The target is a DUF2218 domain-containing protein from Gammaproteobacteria.

Target sequence: MLKTHALIVTASPSLHMKKLCRHFSHKLEVSFDDHQGEIHFPMGLTRLEVRDQTLVLEGQADDEAQLERLQQVTADHLLRFARKEPLTIDWQPGAPAAHSTAGDA

Starting minibinder sequence: SAEIVRSDVGFLIEADAPILSKNDIRQLKRALSLLEKAGGSSEEAMIEALMVMLSIFGEPPADLYADDEELAALWREARRRSQ

Structure prediction before any mutation:
């Protein structure tokens, strides 16, 4: 099981997450609300979380080839649906920080 | 206009191939062919392509074509015909 993550700075993280989740909800197992989402792709799992002005992506897959396909399908749709807002998606290895806001906890 | 719709259909064929049925891909490719034949100016070809997208994916993101009043109007028409 390999993991990856990306932090996307945007004024509208919930909007971008919901656009993505709605698109796949007719074809895949998807769950989401205003703050988090999960999309069960054939090649892996994408989790989304809204943190302030950031959309946090976590991807997981069984091998590097599947992980790369998961990253590509996730990023390509986010970028396409954000037609007028250029998003920057830089994938990093591993899971996102569990306590990004817990510096205050 | 028609170039934007053609580009989106092409994107969906390639990017969603792992989750699309063979029939879904066939329908999208047929829509793409109609758009290419029309040379980018046929409202009917655009409406047909948008109807195919609705049938496969359901309601699209609400603001996908918000910046293009012509496409927004065609999208509303495709939705109306699909009811």

All structures and binding effects described here, however plausible, are computed rather than measured.

## Trial 1

The binder first receives p.Pro18Phe/p.Asp24Glu. Its loop residue Pro18 rests against target Met43, while Asp24, in helix 2, forms a salt bridge with target Lys27.

The pair is predicted to improve binding and becomes the baseline, the design on which further substitutions are made. Phe18 contacts target Phe41, Pro42, Met43 and Val73, although binder Ile19 loses its contact with Pro42. Glu24 keeps the salt bridge. Fuller coverage of a hydrophobic patch is the likely benefit, but neither substitution is tested alone.

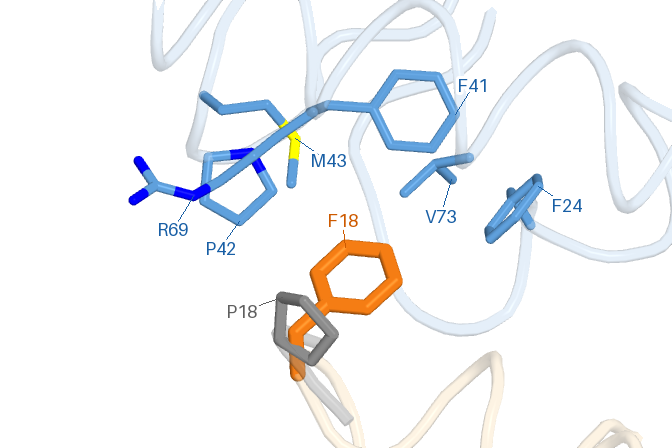
The p.Pro18Phe substitution, with the old side chain gray, the new one orange, and target residues including Phe41, Pro42, Met43 and Val73 blue. These views use one predicted model apiece and draw its polar contacts as dashes; only those that persist from model to model count as bonds in the text.

## Trial 2

In p.Asp16Tyr/p.Phe18Asn/p.Asp67Tyr, Phe18 changes along with helix 1's Asp16, which hydrogen-bonds to target His23 and His77, and loop residue Asp67, which meets target Lys84.

This is predicted to impair binding severely. No reliable bound arrangement emerges, perhaps because hydrogen bonds and hydrophobic packing are removed together.

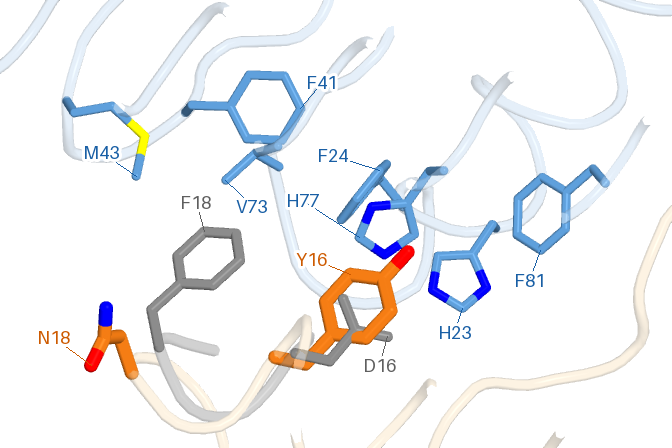
Overlay of p.Asp16Tyr/p.Phe18Asn on the baseline pose, near target His23, Phe41, Met43 and His77.

## Trial 3

Next, p.Phe18Val/p.Leu20Asp/p.Ala62Gln alters Phe18 and two peripheral residues: Leu20 in the loop grazes target Lys27, and Ala62 in helix 4 grazes target Lys19 and Arg22.

A large impairment of binding is predicted, and the binder's placement becomes uncertain. Valine may cover the hydrophobic patch poorly, or a new charge may unsettle the loop.

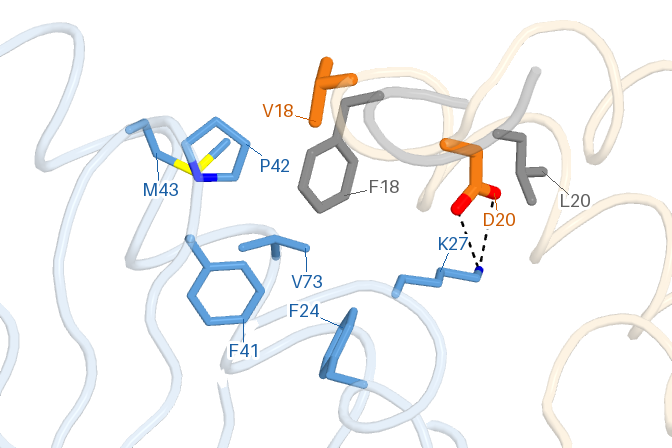
View of p.Phe18Val/p.Leu20Asp with target Lys27, Phe41 and Met43.

## Trial 4

With p.Phe18Leu/p.Leu20Phe, the binder swaps its ring on the hydrophobic patch with its leucine beside target Lys27.

The swap is predicted to impair binding greatly, leaving no dependable model of the complex. Since the loop's composition is unchanged, the shape at each position seems to matter beyond overall hydrophobicity.

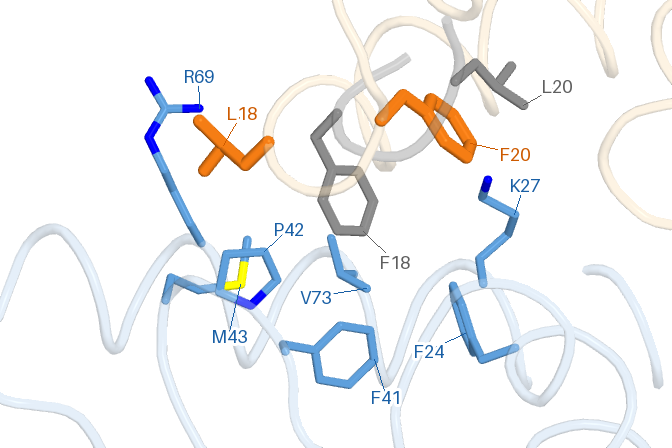
View of p.Phe18Leu/p.Leu20Phe with target Lys27, Phe41 and Val73.

## Trial 5

This trial introduces p.Ala2Ser/p.Phe57Tyr/p.Glu69Pro. Phe57, in helix 3, leans on target His23 and makes a backbone hydrogen bond to target His26. Ala2 (helix 1) and Glu69 (helix 5) have no lasting target contact.

Together they are predicted to improve binding, and all three enter the baseline. Tyr57 keeps the His23 contact but lacks the hydrogen bond, and the other two remain off the interface. The contacts do not explain the gain.

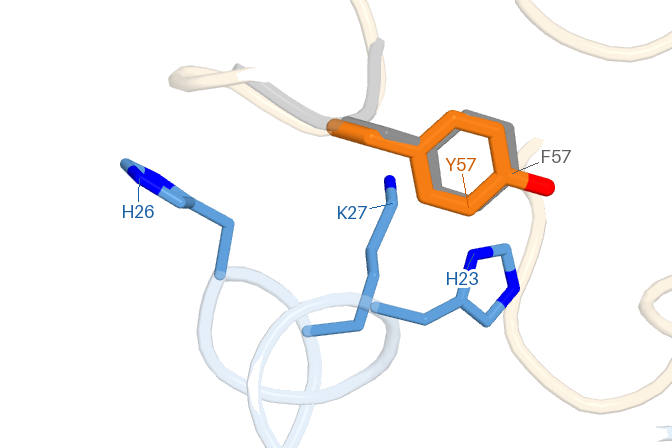
View of p.Phe57Tyr with target His23, His26 and Lys27.

## Trial 6

Within helix 3, p.Leu50Phe/p.Tyr57Phe enlarges Leu50, which has no regular target partner, and removes the hydroxyl from the ring against target His23.

Predicted binding is essentially unchanged, so the baseline stays. Phe57 still meets His23, and Phe50 gains no partner. The hydroxyl probably contributes little.

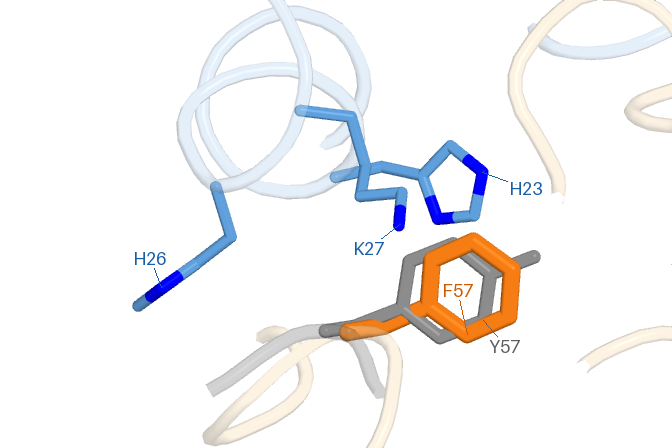
View of p.Tyr57Phe with target His23, His26 and Lys27.

## Trial 7

In helix 1, p.Asp8Gly/p.Leu12Ser replaces Asp8, salt-bridged to target Arg80 and Arg83, and Leu12, which brushes target His23.

These substitutions are predicted to impair binding sharply, and the binder cannot be placed reliably. Glycine removes the charge and tends to destabilize helices, while serine may weaken local packing.

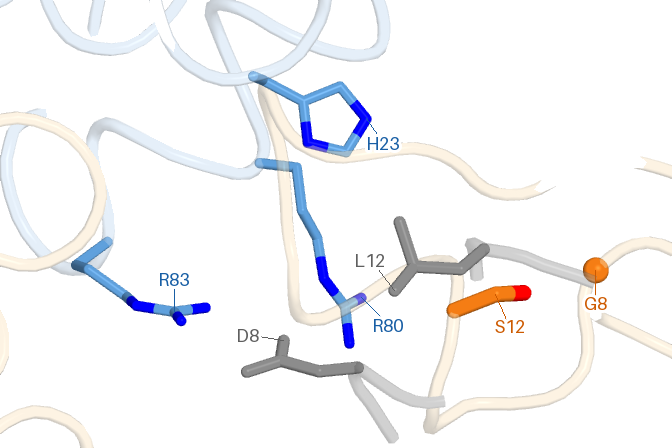
Overlay of p.Asp8Gly/p.Leu12Ser on the baseline pose, near target His23, Arg80 and Arg83.

## Trial 8

The pair p.Asp8Arg/p.Ile56Leu reverses the charge facing those two target arginines and reshapes Ile56, a helix 3 residue in light contact with target Lys27.

The variant is predicted to impair binding. Arg8 only skims Arg80, with both salt bridges gone. Leu56 brushes target His26 and Lys27, and binder Tyr57 gains a backbone hydrogen bond to His26. Lost charge complementarity is the likeliest cause.

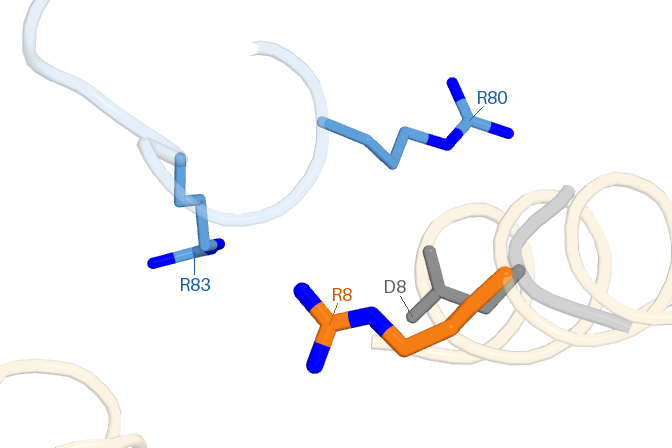
View of p.Asp8Arg with target Arg80 and Arg83.

## Trial 9

Here p.Leu12Thr/p.Ala62Trp changes Leu12, at the edge of target His23, and Ala62, which now has no persistent target contact.

Predicted binding is heavily impaired, with no trustworthy complex. Such sparse original contacts do not explain this, though threonine suits helices poorly and tryptophan may crowd its neighbours.

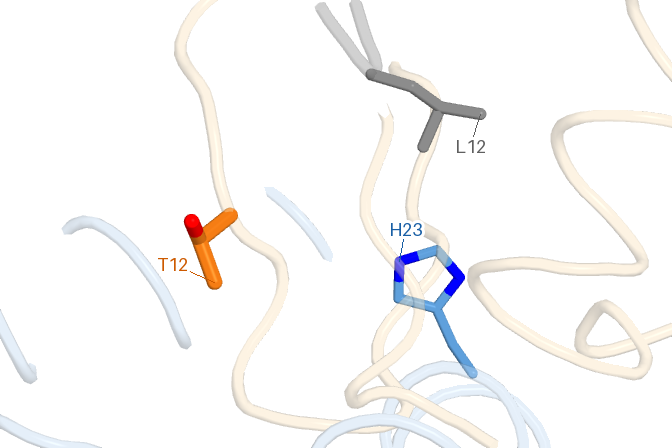
Overlay of p.Leu12Thr on the baseline pose, near target His23.

## Trial 10

In p.Ile56Gln/p.Ala62Glu/p.Leu64Trp, two peripheral residues change alongside helix 4's Leu64, which lies against target Phe81 and Arg83 and makes a backbone hydrogen bond to the latter.

The combination is predicted to impair binding severely, leaving the bound geometry unresolved. Tryptophan may be too bulky here, but its effect cannot be separated from the others.

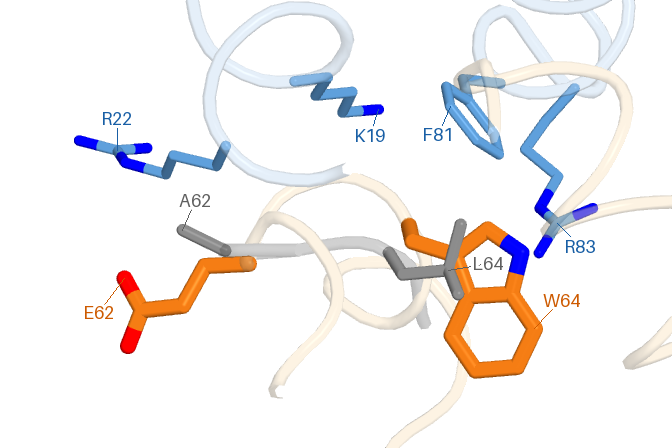
Overlay of p.Ala62Glu/p.Leu64Trp on the baseline pose, near target Lys19, Arg22, Phe81 and Arg83.

## Trial 11

Next comes p.Leu12Glu/p.Asp63Thr. Leu12 borders target His23, and Asp63, in helix 4, lightly contacts target Leu15 and Lys19.

Binding is predicted to be greatly impaired, again without a credible placement. All three Leu12 replacements share this result, suggesting that leucine supports the binder's fold, although each comes with another substitution.

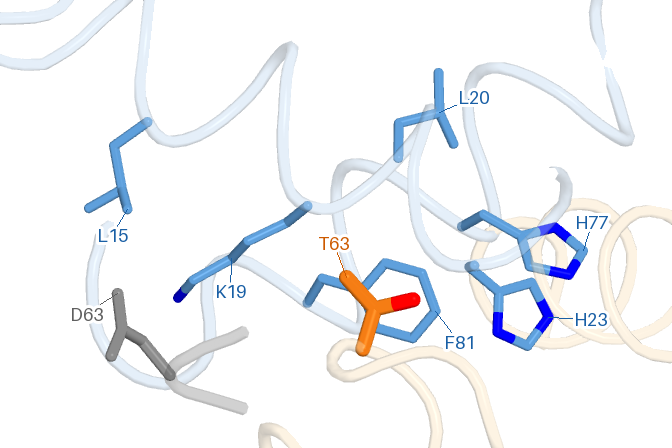
Overlay of p.Asp63Thr on the baseline pose, near target Leu15 and Lys19.

## Trial 12

With p.Phe18Asp/p.Glu59Asp, an acid replaces the ring on the hydrophobic patch, and helix 4's Glu59, which grazes target His26, is shortened.

This is predicted to impair binding. Asp18 keeps only target Met43 from the patch and forms a salt bridge with target Arg69, while Asp59 skims target Arg22 and His26. Binder Ile19 and Tyr57 pick up target Pro42 and Lys27, respectively. These additions apparently cannot repay the lost aromatic packing.

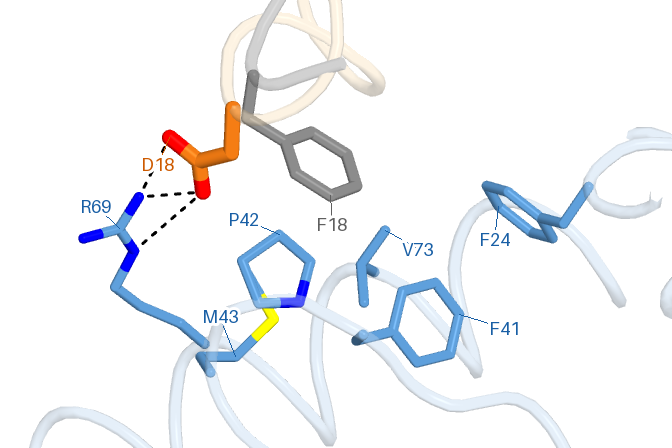
View of p.Phe18Asp with target Phe41, Met43 and Arg69.

## Trial 13

The substitutions p.Asp16Ser/p.Tyr57His affect two partners of target His23: Asp16 hydrogen-bonds to it and to target His77, and Tyr57 rests against it.

The prediction is a large impairment of binding. Ser16 bonds only to His77, and His57 makes just glancing contact with target His23 and His26. Loosening two holds on His23 at once plausibly accounts for the loss.

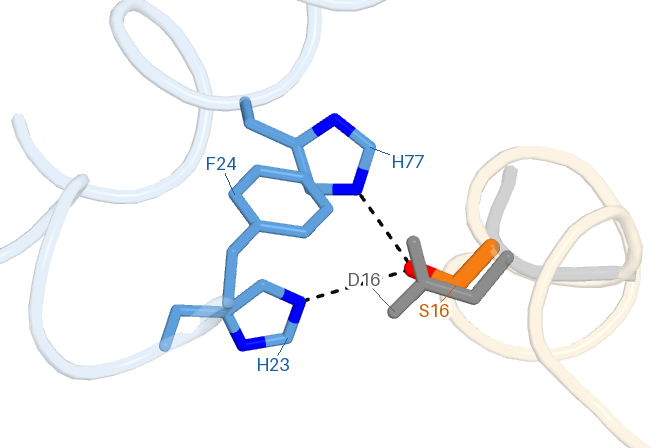
View of p.Asp16Ser with target His23, Phe24 and His77.

## Trial 14

Three starting residues return in p.Phe18Pro/p.Glu24Asp/p.Tyr57Phe, at positions contacting the target's hydrophobic patch, Lys27 and His23, respectively.

Reverting them is predicted to impair binding. Asp24 and Phe57 keep those partners, but Pro18 reaches only target Met43. Binder Asp16 and Ile19 regain packing against target His77 and Pro42, respectively. The common thread with trials 1 and 12 points to the value of Phe18.

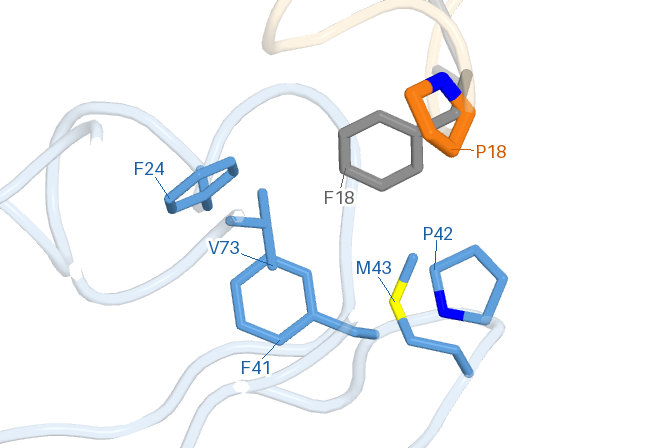
View of p.Phe18Pro with target Phe41, Pro42, Met43 and Val73.

## Trial 15

This trial makes p.Phe11Trp/p.Pro60Phe. Phe11, in helix 1, sits against target Asp76, His77 and Arg80, whereas Pro60, in helix 4, has no consistent target contact.

The pair is predicted to improve binding and joins the baseline. Trp11 keeps those partners and adds target Phe81, while Phe60 meets target Arg22, His23 and Phe81. Binder Tyr57 gains a backbone hydrogen bond to target His26. Either ring, or both, may help by burying more surface around Phe81.

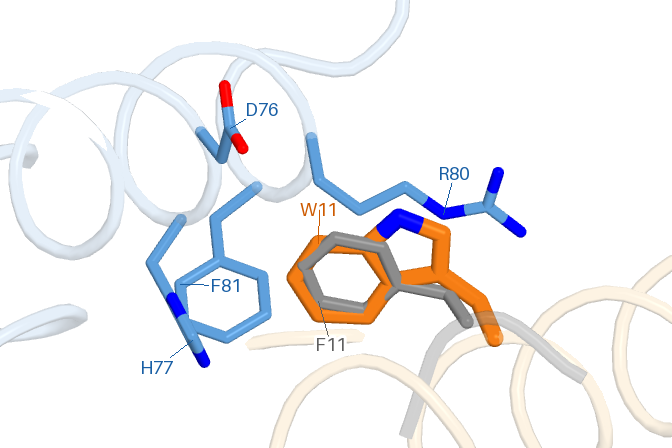
View of p.Phe11Trp with target Asp76, His77, Arg80 and Phe81.

## Trial 16

In p.Ser7Ala/p.Glu24Phe, two polar residues become nonpolar. Ser7, in helix 1, makes backbone and side-chain hydrogen bonds to target Arg80, and Glu24 pairs with target Lys27.

The change is predicted to impair binding drastically, and no convincing complex results. A likely reason is that neither new side chain can supply the polar interaction it replaces.

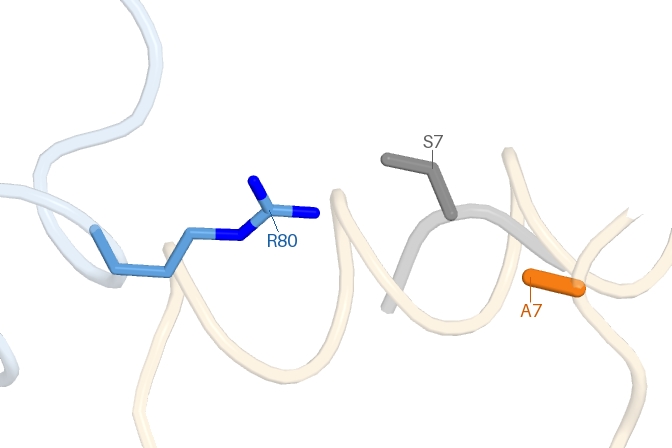
Overlay of p.Ser7Ala on the baseline pose, near target Arg80.

## Trial 17

With p.Ser7Asp/p.Phe60Val, the serine bonded to target Arg80 becomes an acid, and the ring against target Arg22, His23 and Phe81 becomes a small branched group.

This pair is predicted to impair binding. Asp7 keeps the backbone hydrogen bond and forms a salt bridge with Arg80, but Val60 reaches only His23, and binder Leu64 loses its packing against target Arg83. Reduced packing probably outweighs any benefit from the charge.

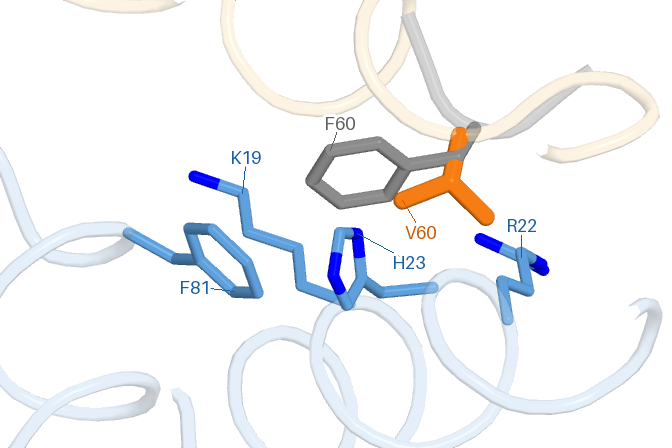
View of p.Phe60Val with target Arg22, His23 and Phe81.

## What the predictions favor

The best design is the baseline from trial 15. It carries p.Ala2Ser/p.Phe11Trp/p.Pro18Phe/p.Asp24Glu/p.Phe57Tyr/p.Pro60Phe/p.Glu69Pro, which together are predicted to improve binding greatly over the start.

Final sequence: SSEIVRSDVGWLIEADAFILSKNEIRQLKRALSLLEKAGGSSEEAMIEALMVMLSIYGEFPADLYADDPELAALWREARRRSQ

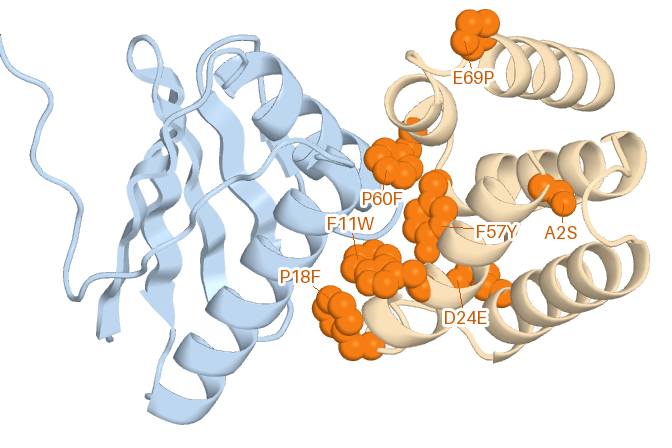
The final complex, with the target pale blue, the binder pale orange, and side chains that differ from the start as orange spheres.

The predictions favor large aromatic side chains on two target surfaces. Binder Phe18 covers the patch formed by target Phe41, Pro42, Met43 and Val73, while binder Trp11 and Phe60 join Leu64 around target Phe81. Binder Ile19 adds packing against target Phe24, Lys27 and Leu28, and either tyrosine or phenylalanine at position 57 appears to suit target His23.

They also favor polar partners for the target's basic residues and histidines. Binder Ser7 hydrogen-bonds to target Arg80, and binder Asp16 to target His23 and His77. Binder acids supply the salt bridges: Asp8 with target Arg80 and Arg83, Glu24 with target Lys27 and, in the final model, Asp63 with target Arg22.

Because every trial combines substitutions, advice on single positions remains an inference. With that caution, the predictions argue against shrinking the rings at binder positions 18 and 60, removing or reversing the charge at 8, giving up the polar contacts at 7, 16 and 24, or enlarging Leu64. They also favor keeping Leu12 and Leu20, which may support the binder's shape despite scarcely reaching the target.